Scientist: The starting design is an 80-residue minibinder against a CdiI immunity protein domain-containing protein from Enterobacterales.

Target: MHRSDFNELSCFITIYFGQDYDLIDDTVQVEPKIRIFLEQEHRASWYGLVADIELFLSKSDAPGALFNHYFRDEFAPELWGTTAEDFLHLVLRMVNDAIKEYEDNQDQS

Starting design: SPRRNASHTVDVADGVATVTIRDGDREYVYRADISGLGPDDPRTVKFKLPPGADIAVAKALIKAKDTLKDRYPKARFVNQ

Computed backbone of the complex, before any changes:
Amino acid sequence: MHRSDFNELSCFITIYFGQDYDLIDDTVQVEPKIRIFLEQEHRASWYGLVADIELFLSKSDAPGALFNHYFRDEFAPELWGTTAEDFLHLVLRMVNDAIKEYEDNQDQS
Amino acid sequence: SPRRNASHTVDVADGVATVTIRDGDREYVYRADISGLGPDDPRTVKFKLPPGADIAVAKALIKAKDTLKDRYPKARFVNQ
């Protein structure tokens, strides 16, 4: 498995959690970065990120170890107060919640 | 809210990498000296960071640096 197989996830990490994370938001807090992603990115990126994370989680019985293997050079979740697996599930929850709210609003009127 | 399109170009000429970012009517130009840089070189390459870049510009800059990483996979592209 290569990072290019998960382009939306890889871009998400590089932009919001990589070496330049402080250009986006000058904290090491995960939830504010996810909120900024939802504000700054098109809906296609929301769906793509969810799909990439779901595929990533399906590829291994130890997705936390796999995540750290590919991304730890840019992003060590423990330095942000989380684990790789908790991080992935938090992103899924928050982005899926935003998707549901968006879709519900499209059905109004 | 700031869902602005910022576009970028990356040009490599005469030993200089030039990243140009367009955000609305504004243009941001970032340059780095890459003289003699080959794909196996582990050099740290520094971009001069102009003041006051917003999130749309920051995202475009990070994406541009990631594009340079494809050509120079051993190098590190950092902000000065």
């Amino acid at each position: 498995m290569h990072r290019s197989d998960f382009n939306e996830l890889s871009c998400f990490i590089t932009i919001y959690f990589g070496q330049d994370y402080d250009l986006i938001d000058d904290t090491v807090q995960v939830e504010p970065k996810i909120r900024i992603f939802l504000e700054q990115e098109h809906r296609a990126s929301w769906y793509g990120l969810v799909a990439d994370i779901e595929l990533f989680l399906s590829k291994s019985d130890a997705p936390g170890a796999l995540f750290n293997h590919y991304f730890r050079d840019e992003f060590a979740p423990e330095l942000w107060g989380t684990t790789a697996e908790d991080f992935l599930h938090l992103v899924l929850r928050m982005v899926n919640d935003a998707i549901k709210e968006y879709e519900d609003n499209q059905d109004q009127s | 809210s700031p869902r602005r399109n910022a576009s970028h170009t990356v040009d490599v000429a005469d030993g200089v990498a030039t990243v140009t970012i367009r955000d609305g009517d504004r243009e941001y130009v970032y340059r780095a000296d890459i003289s003699g840089l080959g794909p196996d070189d582990p050099r740290t390459v520094k971009f001069k960071l102009p003041p006051g870049a917003d999130i749309a510009v920051a995202k475009a800059l990070i994406k541009a640096k990631d594009t340079l990483k494809d050509r120079y996979p051993k190098a590190r592209f950092v902000n000065q």

How does it sit?

Colleague: The structures and changes in binding described here are all predictions, with none measured. The binder's first helix supplies most of the interface. Ile62 nestles among target Thr14, Ile15, Asp20 and Ile24, while Ile55 meets target Gln40 and Lys63 meets target Ile15. Lys59 lies against target Ile15, hydrogen-bonds to the Gln40 backbone and pairs with Glu41.

Target Asp20 takes a salt bridge from binder Lys65 and a hydrogen bond from Asn79, on the fifth strand. Nearby, binder Phe77 makes a backbone hydrogen bond to target Gln19. Binder Leu49 and Ala58 cover target Leu23, and binder Arg3, in a loop, sits near the similarly charged target Arg43.

Scientist: What does Ile55Leu + Lys59Arg do to the binder?

Colleague: It is predicted to be neutral, so the start remains the running best. Leu55 keeps target Gln40 and adds Ile24. Arg59 preserves the salt bridge to target Glu41 but loses the bond to the Gln40 backbone. The gain and loss may offset each other.

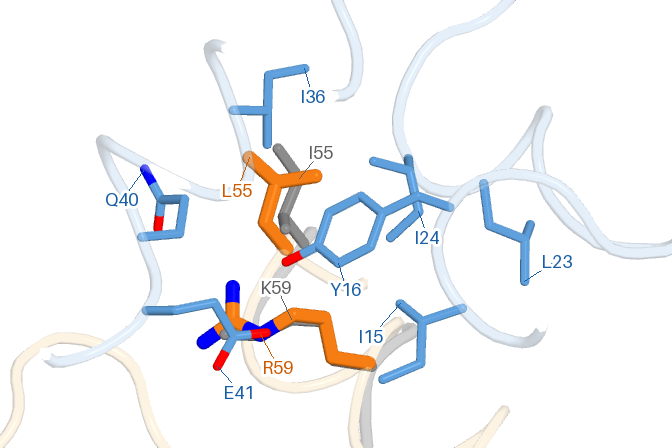
Lys59Arg and Ile55Leu near target Ile24, Gln40 and Glu41, with old side chains gray, new ones orange and target residues blue. The close-ups each come from a single predicted structure, whose polar contacts are dashed; a bond that most other predictions lack is treated as absent in the text.

Scientist: And Arg3Ala + Lys59Asn?

Colleague: That is predicted to be severely damaging, and the binder has no reliable placement. Asparagine is short and uncharged, so it probably cannot replace lysine against target Glu41, though the two edits are not separated.

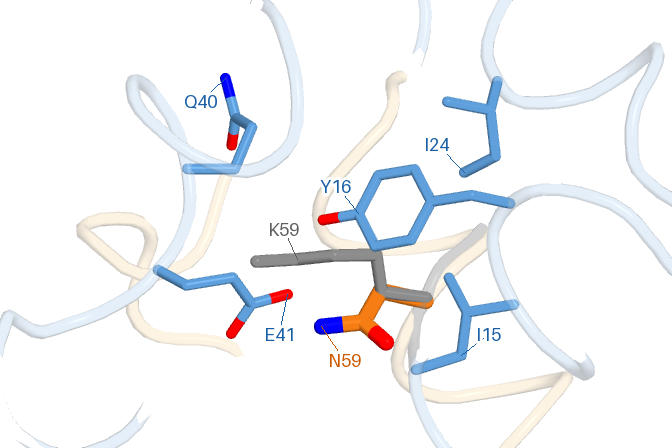
Lys59Asn laid onto the earlier pose, near target Ile15, Gln40 and Glu41.

Scientist: How about Ile62Thr + Val78Ser + Asn79Ser?

Colleague: This variant is predicted to impair binding greatly, leaving no dependable pose. A smaller, polar threonine may fill the space by target Ile15 and Ile24 poorly, and Ser79 may fall short of target Asp20. Val78 only grazes target Gln19, but serine could also weaken the binder's strand.

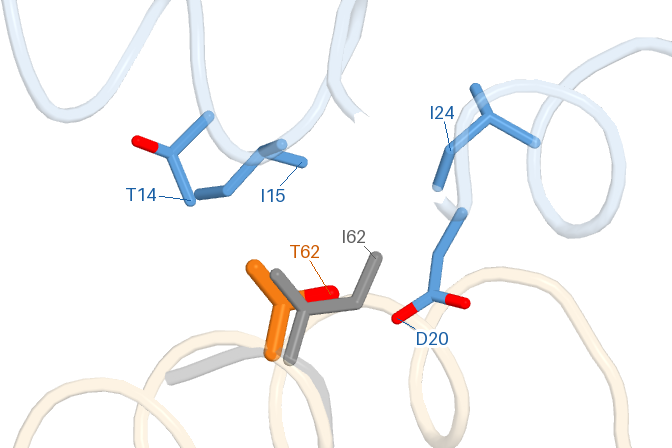
Ile62Thr laid onto the earlier pose, among target Thr14, Ile15, Asp20 and Ile24.

Scientist: What comes of Asp66Leu + Asn79Leu?

Colleague: The pair is predicted to be tolerated, without being carried forward. On the helix, Leu66 meets target Thr14 more fully than aspartate does. Leu79 rests against target Asp20 and Leu23 but cannot supply asparagine's hydrogen bond, and Phe77 loses its bond to target Gln19. Added packing seems to balance the lost polar contacts.

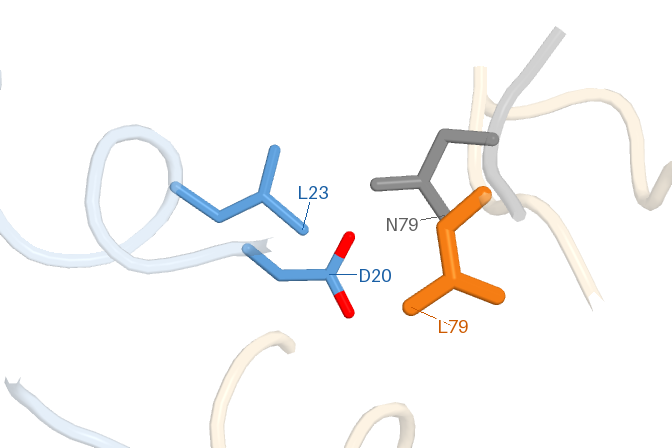
Asn79Leu beside target Asp20 and Leu23.

Scientist: And Leu49Lys + Ala58Val + Arg76Pro?

Colleague: These are predicted to be harmless but bring no gain, so the start stays. In its loop, Lys49 keeps target Leu23, reaches Asp22 and forms a salt bridge with Asp26. Val58 meets target Ile24 instead of Leu23, and Pro76 gives up a faint contact with target Gln19. The binder also shifts: Ile55 gains target Tyr16, Ile24 and a backbone bond to Gln40, while Lys59 loses its bond to target Gln40 and Ile62 leaves target Ile24.

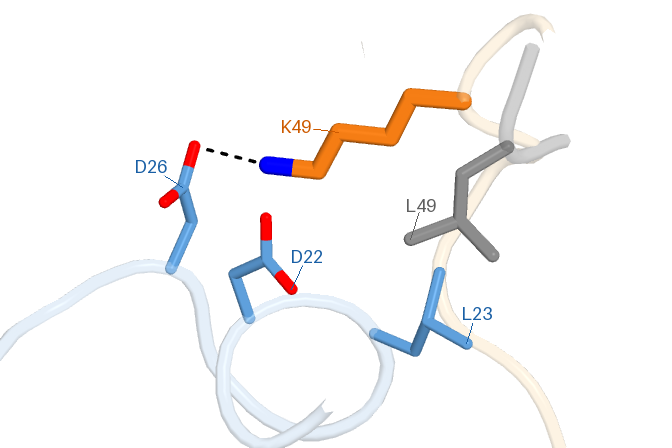
Leu49Lys near target Asp22, Leu23 and Asp26, with the old binder laid onto the new pose.

Scientist: What about Arg3Met + Lys65Tyr?

Colleague: It is predicted to be highly deleterious, and no trustworthy pose emerges. Tyrosine cannot reproduce the salt bridge from Lys65 to target Asp20. That is a plausible cause, although a contribution from Met3 cannot be excluded.

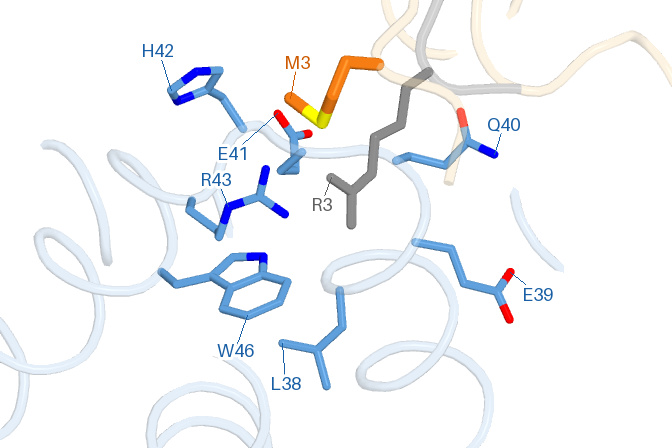
Arg3Met near target Glu41, His42 and Arg43.

Scientist: How does Arg3Asn + Lys63Glu fare?

Colleague: It is predicted to be harmful. Asn3 removes the positive charge near target Arg43 but finds no lasting partner, and Glu63 loses lysine's contact with target Ile15. The binder shifts, with the same gains and losses at Ile55, Lys59 and Ile62 as in the harmless Leu49Lys variant, so those alone do not explain the decline.

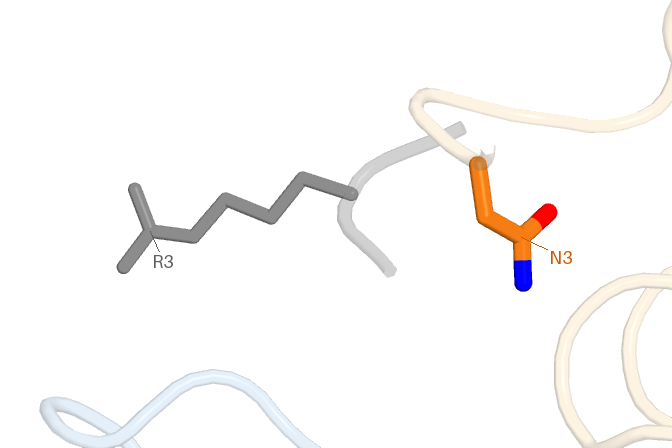
Arg3Asn with the old binder laid onto the new pose and no target residue close enough to draw.

Scientist: And Arg3Tyr + Asp66Gln?

Colleague: This is predicted to improve binding and becomes the running best. Tyr3 lies against target Glu41 and His42, replacing a likely repulsion with an aromatic contact. Gln66, like aspartate, only brushes target Thr14. The contacts point toward tyrosine, but removing the negative charge at binder position 66 may matter too.

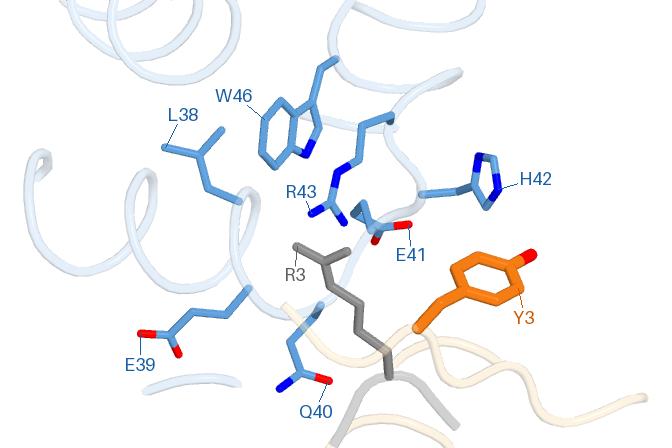
Arg3Tyr near target Glu41, His42 and Arg43.

Scientist: On that background, what does Leu49Met + Leu61Ala do?

Colleague: It is predicted to be beneficial, and both edits carry forward. In that design, both leucines only skim target Leu23. Flexible Met49 settles against target Asp20 and Leu23, while Ala61, on the helix, has no steady contact. Binder Lys65 and Lys69 gain hydrogen bonds to target Gln19, and Gln66 closes on target Thr14, suggesting a better seated helix.

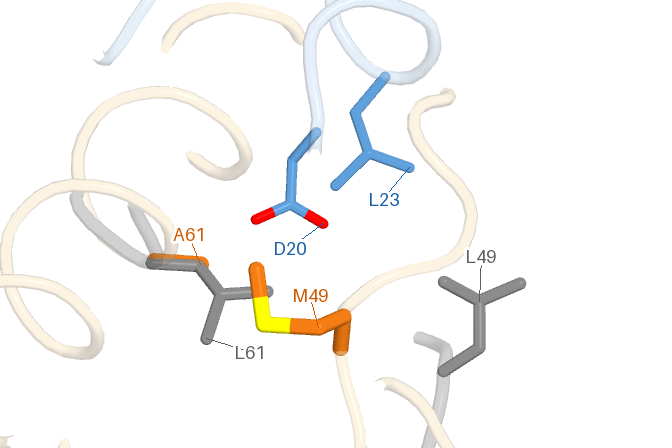
Leu49Met and Leu61Ala beside target Asp20 and Leu23.

Scientist: What about Ile55Trp + Ile62Arg + Val78Leu?

Colleague: That is predicted to be very harmful, with no settled binding position. Arg62 puts a long, charged side chain where isoleucine fits against target Ile15 and Ile24, and Trp55 may crowd target Gln40. Either could be responsible, and the more peripheral Leu78 is not tested alone.

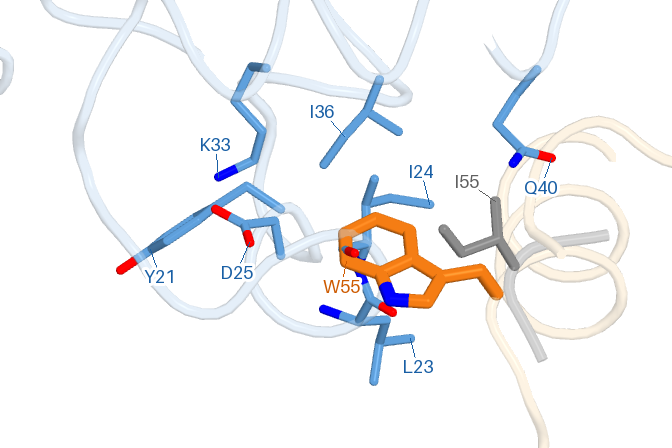
Ile55Trp laid onto the earlier pose, near target Ile24, Ile36 and Gln40.

Scientist: And Met49His + Ala58Ile + Asn79Tyr?

Colleague: Together they are predicted to impair binding sharply. His49 and Ile58 still touch target Leu23, but target Asp20 loses both the methionine contact and the asparagine hydrogen bond, with Tyr79 hardly engaging. Both lysine bonds to target Gln19 also disappear. New contacts from Tyr3 to target Arg43 and Ile55 to target Ile24 apparently cannot compensate.

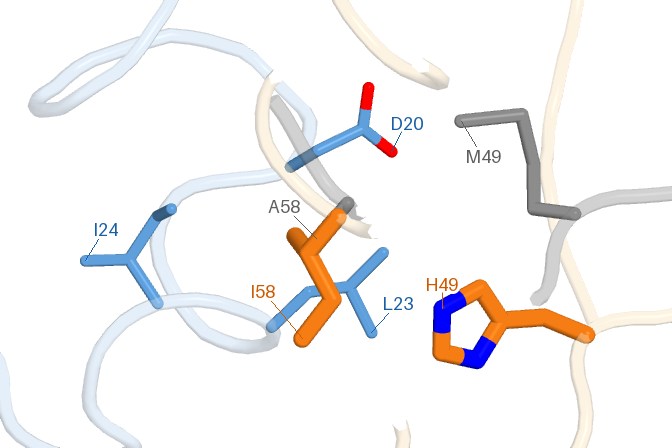
Ala58Ile and Met49His near target Asp20, Leu23 and Ile24.

Scientist: How does Tyr30Leu + Asn79Arg compare?

Colleague: It is predicted to be neutral, leaving the running best unchanged. Arg79 replaces a hydrogen bond with salt bridges to target Asp20 and Asp22, and lies along Leu23. However, binder Lys69 and Phe77 lose their bonds to target Gln19, which may cancel the gain. Position 30, on the binder's third strand, makes no steady target contact with either side chain.

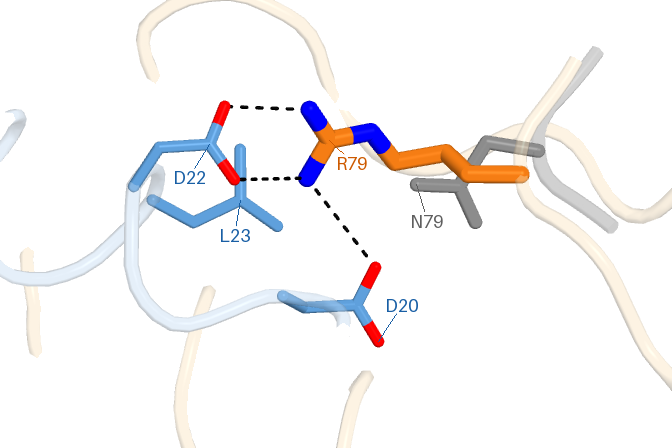
Asn79Arg beside target Asp20, Asp22 and Leu23.

Scientist: And Tyr30Leu + Ala61Tyr + Asn79Arg?

Colleague: This combination is predicted to be advantageous, and all three edits enter the running best. Only Ala61Tyr distinguishes it from the previous variant, so tyrosine makes the difference in this setting, probably by covering target Leu23. Arg79 makes the same salt bridges, and Phe77 keeps its bond to target Gln19, though binder Lys65 and Lys69 lose theirs.

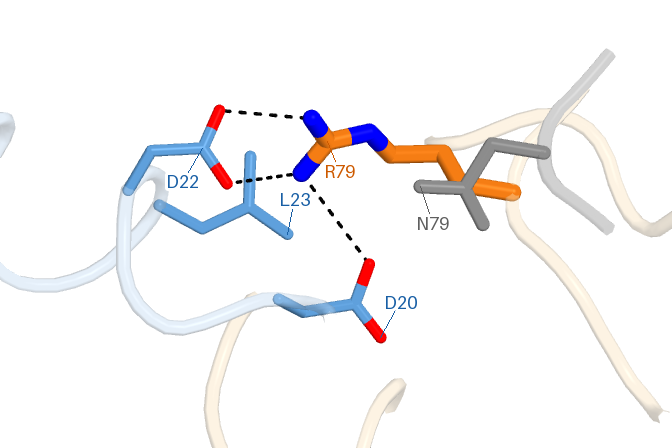
Asn79Arg in this variant, with target Asp20, Asp22 and Leu23.

Scientist: What does Ile55Val + Arg79Lys do?

Colleague: It is predicted to be deleterious. In the running best, Ile55 touches target Ile24 as well as Gln40, and the shorter valine loses Ile24. Lys79 retains arginine's partners. Lost hydrophobic contact is the visible explanation, but lysine might also bridge the two aspartates less well than arginine's broad charged group.

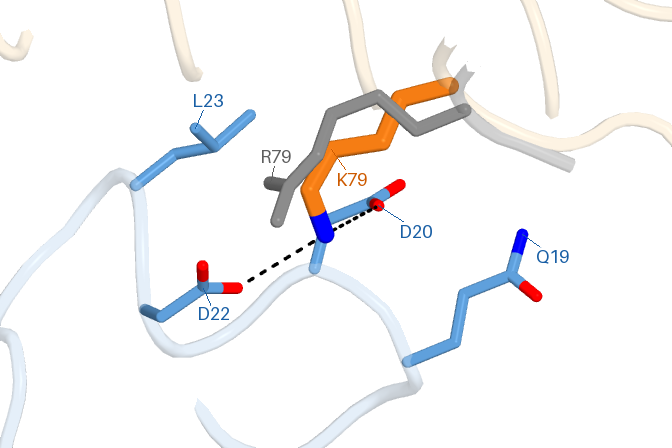
Arg79Lys near target Asp20, Asp22 and Leu23.

Scientist: How about Lys65Met + Gln66Pro + Arg79Ile?

Colleague: The set is predicted to be strongly damaging. The salt bridges to target Asp20 and Asp22 vanish, with Ile79 retaining only target Leu23. Pro66 loses target Thr14 and may distort the helix, since proline lacks a backbone hydrogen-bond donor. Lys59 gains target Ile24, seemingly to little effect.

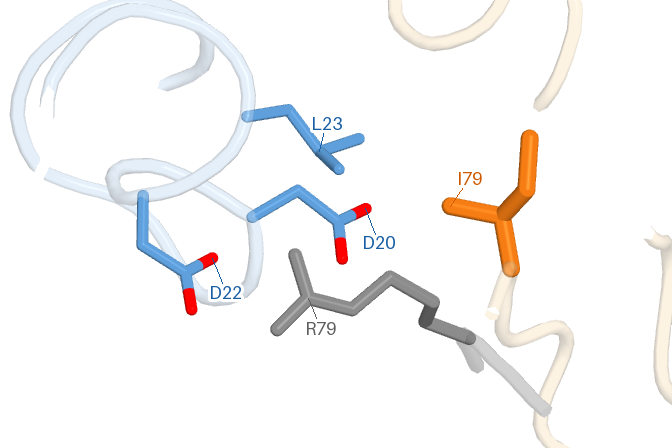
Arg79Ile near target Asp20, Asp22 and Leu23.

Scientist: And Ile62Leu + Gln66Ser?

Colleague: That is predicted to impair binding. Leu62 trades target Thr14 for Leu23. Ser66 touches target Cys11 and Thr14 and hydrogen-bonds to the target's own Arg3, while binder Lys69 and Asp70 form salt bridges with target Asp73 and Arg3, respectively. Yet Ala58 leaves target Leu23, Lys59 leaves target Ile15, and Phe77 loses its bond to target Gln19. Those central contacts may be worth more than the new outer ones.

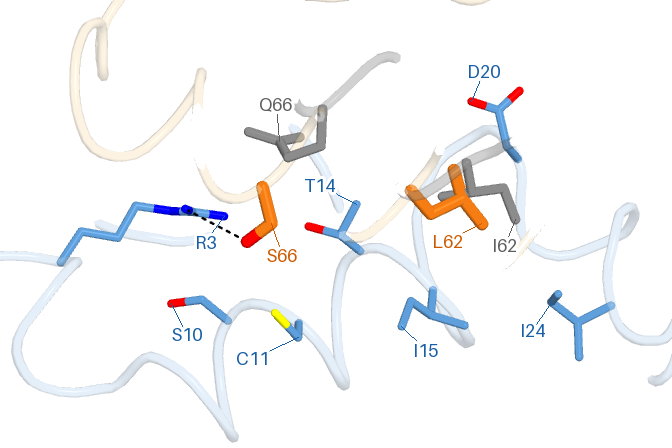
Ile62Leu and Gln66Ser near target Arg3, Cys11, Thr14, Ile15 and Ile24.

Scientist: What about Gln66Glu + Phe77Thr + Arg79Lys?

Colleague: It is predicted to be severely deleterious. Glu66 still touches target Thr14 but brings a negative charge near target Glu74. Thr77 keeps the backbone bond, Lys79 keeps the salt bridges, and Lys65 regains a bond to target Gln19. Repulsion may contribute, but the contacts do not fully explain so large a decline.

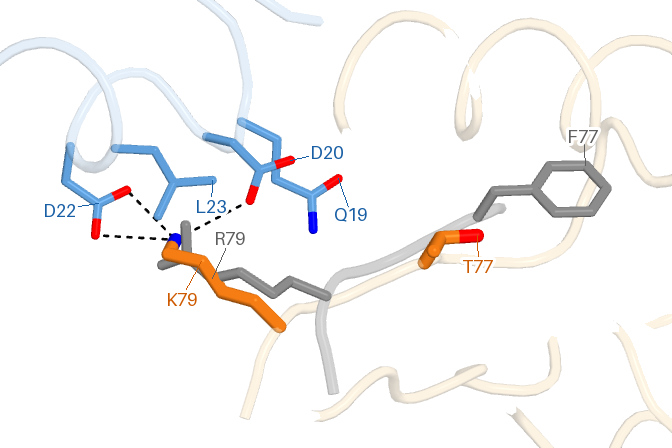
Arg79Lys and Phe77Thr near target Gln19, Asp20, Asp22 and Leu23.

Scientist: Which design ranks highest overall?

Colleague: The one carrying Arg3Tyr + Tyr30Leu + Leu49Met + Leu61Tyr + Asp66Gln + Asn79Arg relative to the start. Together these edits are predicted to improve binding greatly, and the interface is modelled with confidence.

Its sequence is: SPYRNASHTVDVADGVATVTIRDGDREYVLRADISGLGPDDPRTVKFKMPPGADIAVAKAYIKAKQTLKDRYPKARFVRQ

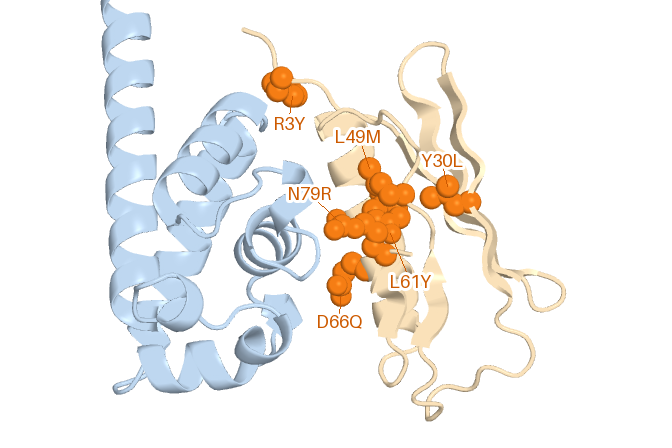
The whole final complex, with the target pale blue, the binder pale orange and side chains that differ from the start as orange spheres.

Scientist: So what does this target want from a binder?

Colleague: The predictions favor a closely fitted hydrophobic center bordered by positive charges. Binder Ile62 and Ile55 cover the patch around target Ile15, Ile24 and Gln40, while Met49, Ala58 and Tyr61 surround target Leu23. Lys59 pairs with target Glu41, Lys65 with target Asp20, and Arg79 with target Asp20 and Asp22, although arginine at 59 and leucine at 79 appear in tolerated variants. At the edges, the favored choices are aromatic Tyr3, uncharged Gln66, Lys63 against target Ile15, and a Phe77 backbone within reach of target Gln19.

The predictions disfavor variants that remove the positive charge at binder positions 59 or 65, replace Ile62, put valine or tryptophan at 55, introduce glutamate at 63 or 66, or place proline at 66. These edits all come in combinations, so their individual costs remain inferences.